Student: The target is a Cupin 2 domain-containing protein from Alteromonadales.

Target sequence: MKVNNLFNPLPTLGDDEHFQTLLKNENVHIERIVSLGHSTADGQWYDQVQDEWVVLLTGAATLAFAEGKTVDMKAGDHIHLPAGCKHKVASTTEKEHSVWLAVHFPPST

Starting nanobody, numbered sequentially: EVQLVESGGGLVQAGGSLRLSCVASGIDLMYYRLAWYRQPPGNERDWVATIYSGVIRYADSVKGRFTVSRDNAKNTLYLQMNSLEPEDTATYYCWDHWDEIWGQGTLVTVSS

Tutor: All structures and binding outcomes here are computed predictions, not measurements.

Student: In the binder, Arg57 forms salt bridges with target Asp16 and Glu17, and Trp98 rests against target His29 and His104. Do Arg57→Leu and Trp98→Phe cost us binding?

Tutor: Yes, much predicted binding is lost, and no reliable pose emerges. Leucine cannot pair with acids and phenylalanine offers a smaller ring, so either could be responsible.

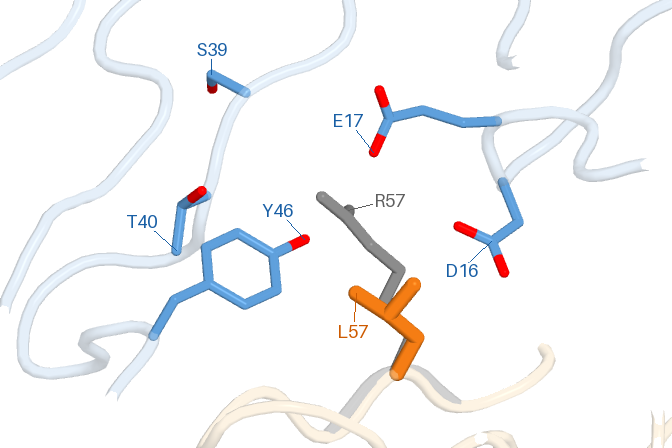
Arg57→Leu, overlaid on the earlier pose, with the old side chain gray, the new one orange and target residues, including Asp16 and Glu17, blue. Dashes in these pictures mark polar contacts in a single prediction; the text goes by what most predictions agree on, which may be fewer bonds.

Student: In CDR2, Tyr52 touches target Tyr46 and hydrogen-bonds to Gln48, while Gly54 grazes target Gln44 and Trp45. Should Tyr52→Phe with Gly54→Phe keep, gain or lose binding?

Tutor: It is likely to gain, and this becomes the working design. Phe52 contacts target Tyr46, Gln48 and His104, and Phe54 covers target Asp47. The added packing may outweigh the hydrogen bonds lost at binder positions 52 and 53, though neither substitution can be credited alone.

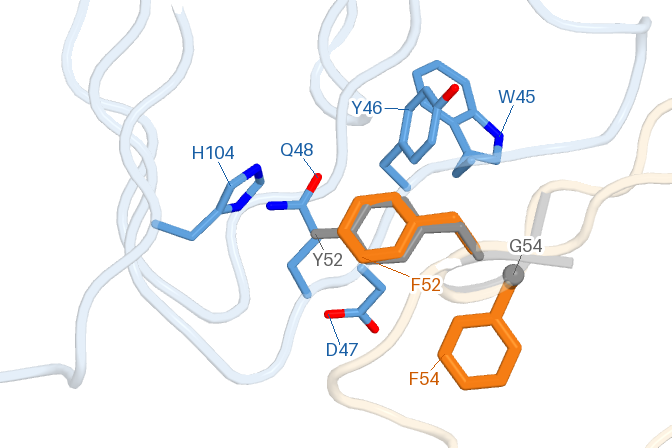
Tyr52→Phe and Gly54→Phe beside target Tyr46, Asp47, Gln48 and His104.

Student: Our Trp98 touches target Thr21, His29, Glu31 and His104. True or false: replacing it and the new Phe52, through Trp98→Arg and Phe52→Asn, strengthens binding.

Tutor: False; predicted binding gets far weaker, with no dependable pose. Both rings next to target His104 are gone, and polar replacements probably cannot supply their packing.

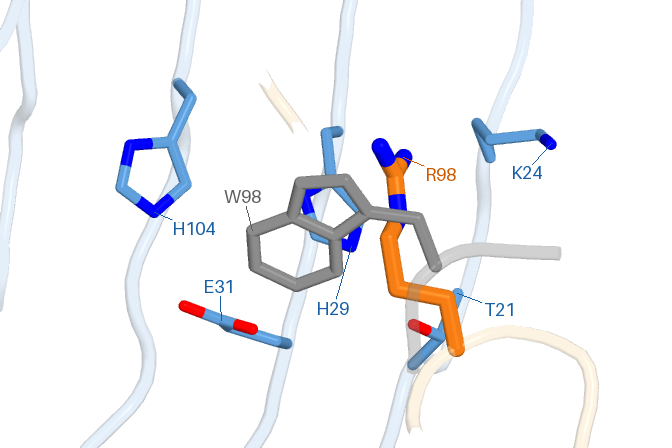
Trp98→Arg near target His29, Glu31 and His104.

Student: Tyr31 in CDR1 lies against target Val49 and Gln50. Statement: Tyr31→Thr would impair recognition. True?

Tutor: Not true; modelled recognition improves, so we keep it. Thr31 touches the same two residues, suggesting that the ring is unnecessary. Binder Tyr32 also gains a hydrogen bond to target Lys24, perhaps because the smaller neighbor lets the loop settle.

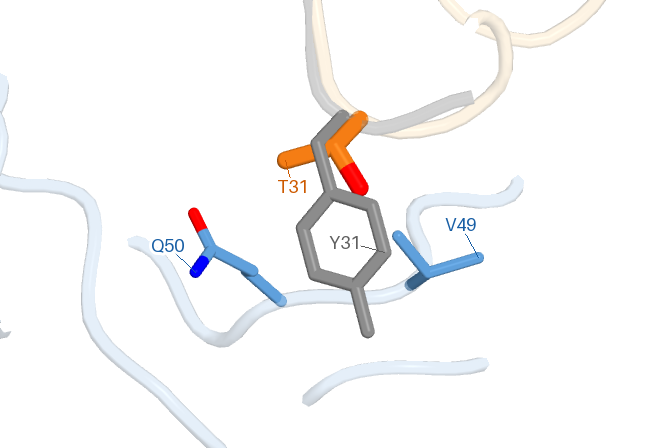
Tyr31→Thr beside target Val49 and Gln50.

Student: Asp99 in CDR3 forms a salt bridge with target Lys24. Is Asp99→Glu deleterious?

Tutor: Yes, it is predicted to be deleterious. Glu99 keeps the salt bridge, but binder Tyr32 loses contact with that lysine. The extra methylene may disturb an arrangement in which two side chains share one partner.

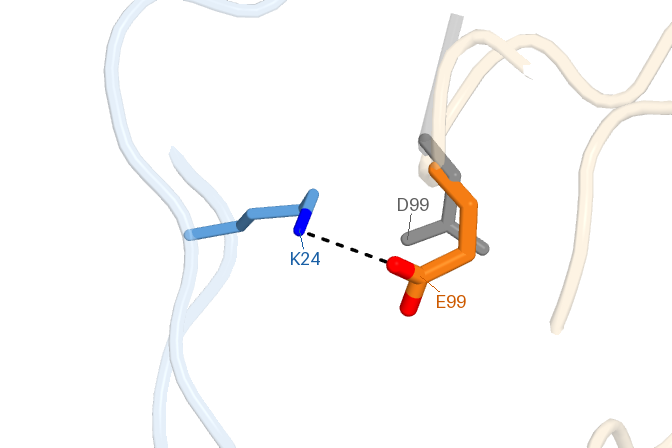
Asp99→Glu beside target Lys24.

Student: Our Thr50 hydrogen-bonds to target Asp16, and our His97 touches target Phe19 and bonds through its backbone to Thr21. Is the interaction likely to be reinforced by Thr50→Arg and His97→Gln?

Tutor: Yes, likely reinforced, and both join the working design. Arg50 forms salt bridges with target Asp16 and Glu17 and leans on Phe19. Gln97 keeps the histidine's contacts and adds a hydrogen bond to target Thr21. Either or both could explain the gain.

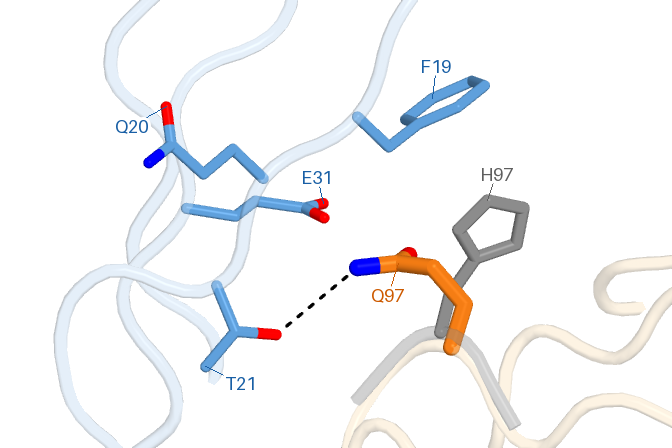
His97→Gln near target Phe19 and Thr21.

Student: Take that Gln97 together with our Phe52, which contacts target Tyr46, Gln48 and His104. Do Phe52→Asn and Gln97→Gly cost us anything?

Tutor: Yes, the predicted loss is large, and the pose becomes uncertain. Asparagine gives up aromatic packing, while glycine removes a side chain and may loosen CDR3. Asn52 has now appeared in two poor variants, but never alone.

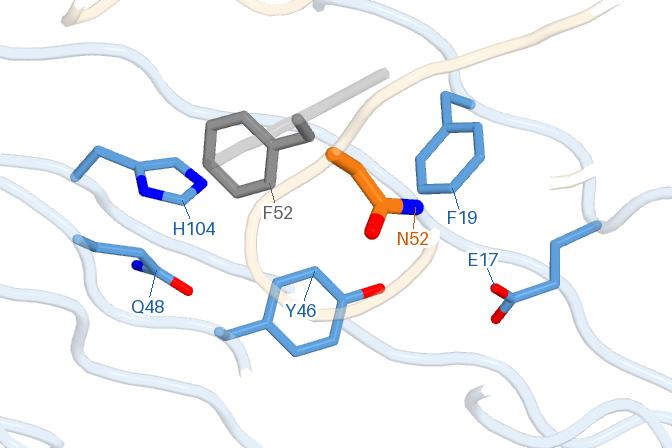
Phe52→Asn, overlaid on the earlier pose, near target Tyr46, Gln48 and His104.

Student: Our Ile56 makes a backbone hydrogen bond to target Gln44. With Ile56→Pro, plus Phe52→Tyr at the ring beside target Tyr46, is binding expected to hold, rise or fall?

Tutor: It is likely to fall sharply. Pro56 only brushes target Gln44, and Tyr52 trades the phenylalanine's partners for target Phe19. The starting design accommodated Tyr52, so suspicion falls on proline, which restricts the backbone and has no amide hydrogen to donate. This step does not separate them.

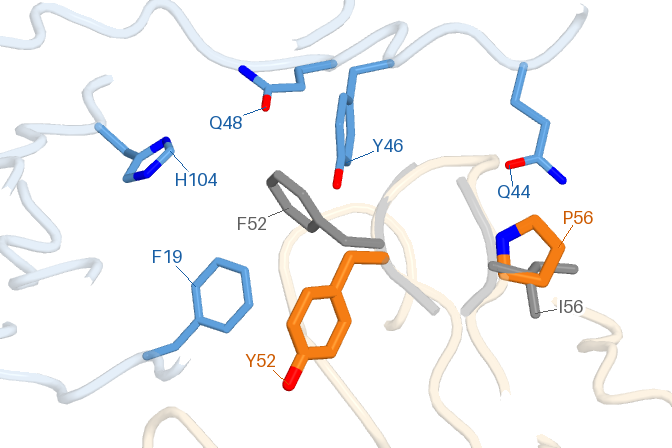
Phe52→Tyr and Ile56→Pro near target Phe19, Gln44 and Tyr46.

Student: Our Val55 nestles among target Thr40, Gln44, Trp45 and Tyr46, and our Trp98 lies against target Lys24, His29 and His104. True or false: Val55→Met with Trp98→Gln strengthens binding.

Tutor: False; computed binding is much weaker, and no trustworthy pose remains. Methionine may be too long for the valine's niche, and glutamine lacks tryptophan's broad face.

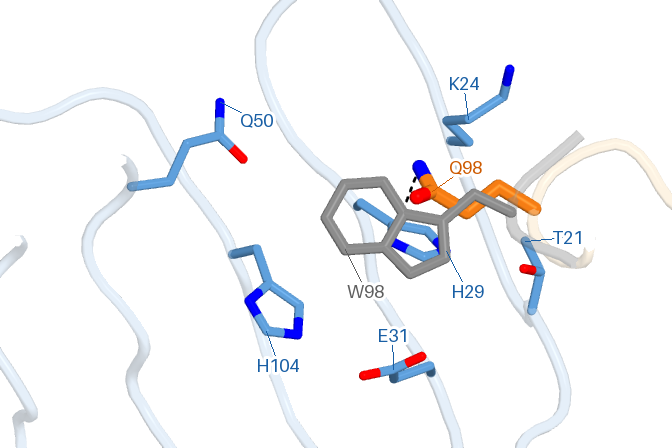
Trp98→Gln near target Lys24, His29 and His104.

Student: Our Arg50 pairs with target Asp16 and Glu17. Statement: Arg50→Tyr would impair recognition. True?

Tutor: True, predicted recognition is badly impaired. Tyr50 touches target Asp16 and Phe19, but both salt bridges disappear. As the only substitution, it suggests that packing cannot replace positive charge beside this acidic loop.

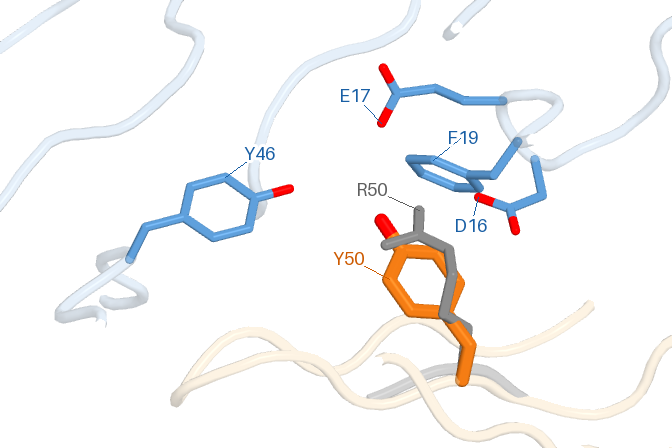
Arg50→Tyr beside target Asp16, Glu17 and Phe19.

Student: In CDR1, Tyr32 hydrogen-bonds to target Lys24, while Arg33 touches target Phe19 and pairs with Glu31. Are Tyr32→Glu and Arg33→Leu deleterious?

Tutor: Yes, strongly so in the prediction. Glu32 makes a salt bridge with target Lys24, and Leu33 still touches Phe19, but the bridge to target Glu31 is gone. The new ion pair apparently cannot make up for the lost one and the missing ring.

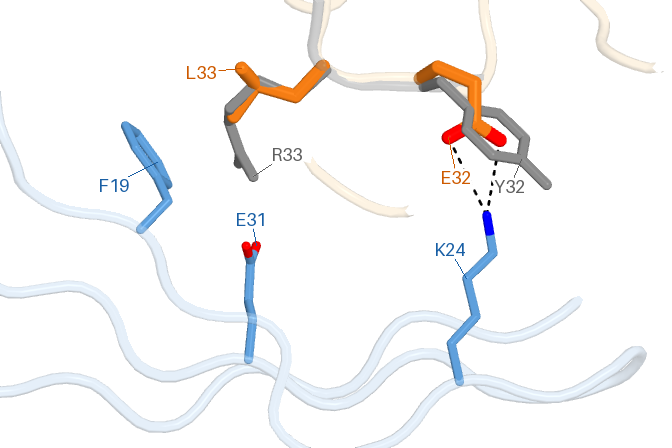
Tyr32→Glu and Arg33→Leu near target Phe19, Lys24 and Glu31.

Student: Our Ser53 touches target Tyr46 and hydrogen-bonds to the backbone of Asp47, while our Ala59 skims target Asp15. Are Ser53→Leu and Ala59→Thr likely to reinforce the interaction?

Tutor: No, it is likely to be severely undermined, with no credible pose. Leucine lacks the hydroxyl and may crowd the target's backbone, although Thr59 could contribute too.

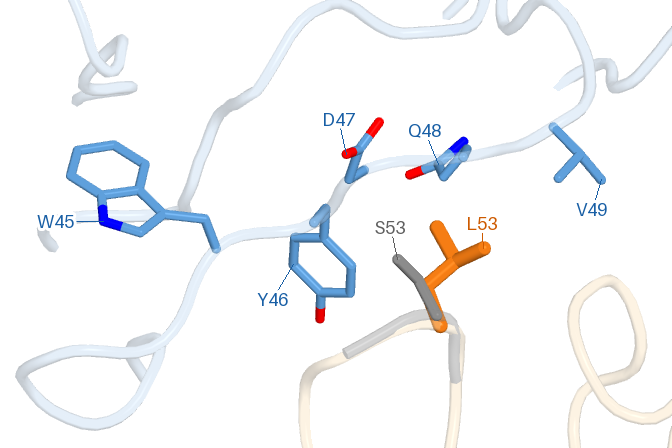
Ser53→Leu, overlaid on the earlier pose, near target Tyr46 and Asp47.

Student: Our Glu100 hardly reaches target Thr21, and our Arg50 bridges to target Asp16 and Glu17. Do Arg50→Asp and Glu100→Leu cost us binding?

Tutor: Yes, a great deal, by prediction. Asp50 makes no lasting contact, Leu100 stays peripheral, and binder Arg33 loses its bridge to target Glu31. Placing an acid opposite two acids is the likelier cause, consistent with Arg50→Tyr.

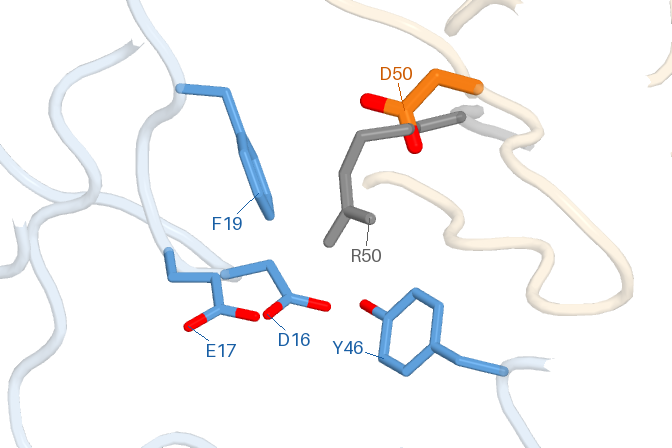
Arg50→Asp near target Asp16 and Glu17.

Student: Our Arg57 pairs with target Asp16 and bonds to the backbone at Asp15 and Ser39. Would Arg57→Gln, with Ser53→Tyr next to target Tyr46 and Asp47, keep, gain or lose binding?

Tutor: It is likely to lose heavily, and the pose is unresolved. Glutamine lacks arginine's charge and reach, and tyrosine may not fit the serine's space.

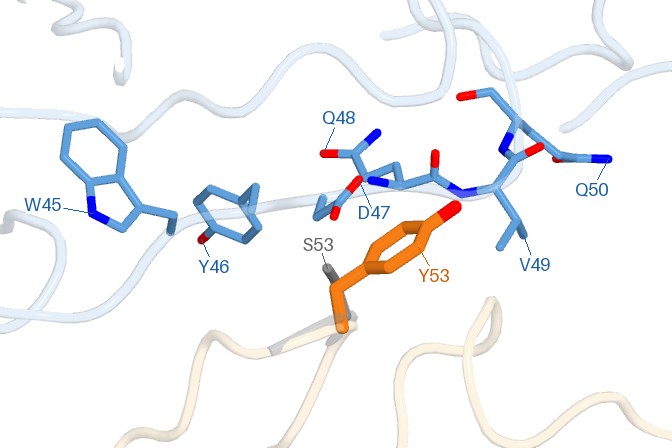
Ser53→Tyr, overlaid on the earlier pose, near target Tyr46, Asp47 and Gln48.

Student: Return to our Asp99 and its salt bridge with target Lys24. True or false: Asp99→Thr strengthens binding.

Tutor: False; predicted binding gets far weaker. Thr99 has no stable partner, binder Tyr32 lets go of target Lys24, and the pose shifts. Glutamate did less harm, so charge seems to matter most here, with length refining the fit.

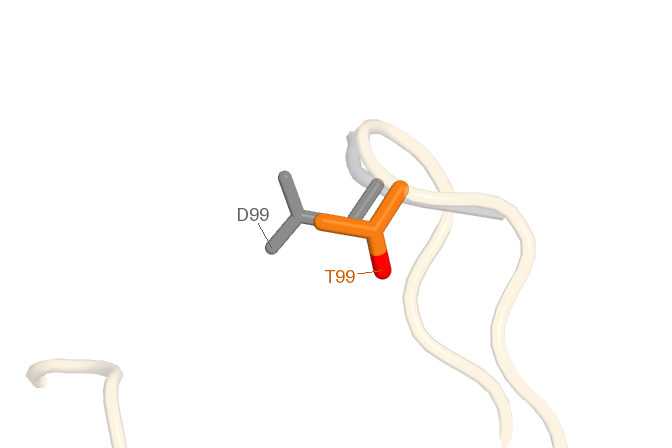
Asp99→Thr, with the old binder overlaid on the new pose and no target residue near enough to draw.

Student: Our Ser53 bonds to target Asp47, and our Asp99 holds target Lys24. Statement: Ser53→Gly with Asp99→Tyr would impair recognition. True?

Tutor: True, modelled recognition suffers greatly. Gly53 loses steady contact, Tyr99 scarcely meets target Lys24, and binder Tyr32 again releases it. Losing the acid might suffice, so glycine's share is unclear.

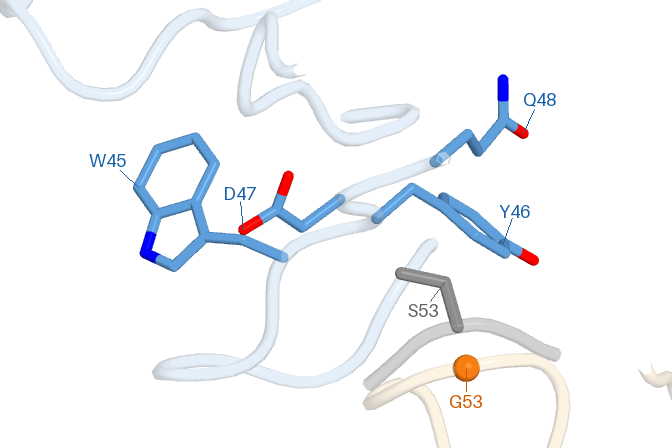
Ser53→Gly near target Tyr46 and Asp47.

Student: Our Tyr32 rests on and bonds to target Lys24, and our Ser53 meets target Tyr46 and Asp47. Are Tyr32→Ala and Ser53→Asn deleterious?

Tutor: Yes, predicted to be highly deleterious. Asn53 keeps the hydrogen bond and adds packing on target Asp47 and Gln48. Ala32 loses its hold, however, and binder Trp98 also leaves target Lys24. That points tentatively to the missing tyrosine.

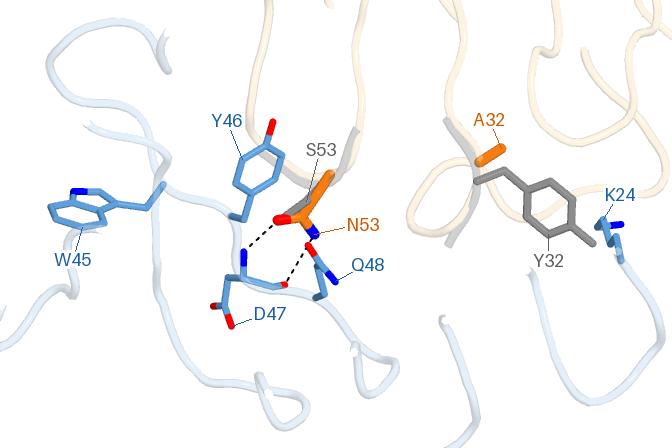
Tyr32→Ala and Ser53→Asn near target Lys24, Tyr46 and Asp47.

Student: Which design comes out best, and what does this target want?

Tutor: The working design carrying Tyr31→Thr, Thr50→Arg, Tyr52→Phe, Gly54→Phe and His97→Gln. It has a confidently modelled interface and is predicted to bind far better than the start.

Final sequence: EVQLVESGGGLVQAGGSLRLSCVASGIDLMTYRLAWYRQPPGNERDWVARIFSFVIRYADSVKGRFTVSRDNAKNTLYLQMNSLEPEDTATYYCWDQWDEIWGQGTLVTVSS

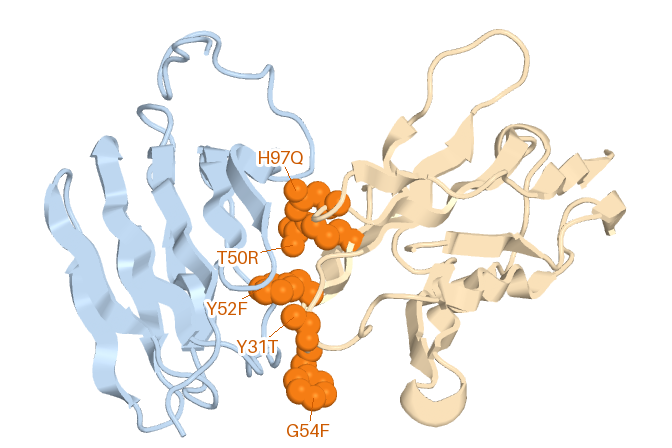
The final complex, with the target pale blue, the binder pale orange and side chains that differ from the start as orange spheres.

Tutor: The predictions favor matched charges: binder Arg50 and Arg57 at the target's acidic loop from Asp15 to Glu17, binder Arg33 opposite target Glu31, and the short acid Asp99, supported by Tyr32, at target Lys24. Single substitutions make the case clearest at positions 50 and 99.

They also favor aromatic binder residues at 52, 54 and 98, covering target Tyr46, Asp47, His29 and His104, and glutamine at 97 beside target Thr21. Compact side chains suit binder positions 31, 53 and 55, along the target's stretch from Gln44 to Gln50. Apart from Thr31, these preferences rest on paired substitutions and are less certain.

The predictions argue against removing or reversing those charges and against lengthening Asp99. More tentatively, avoid replacing the binder's rings at 32, 52 or 98, adding bulk at 53, or putting proline at 56.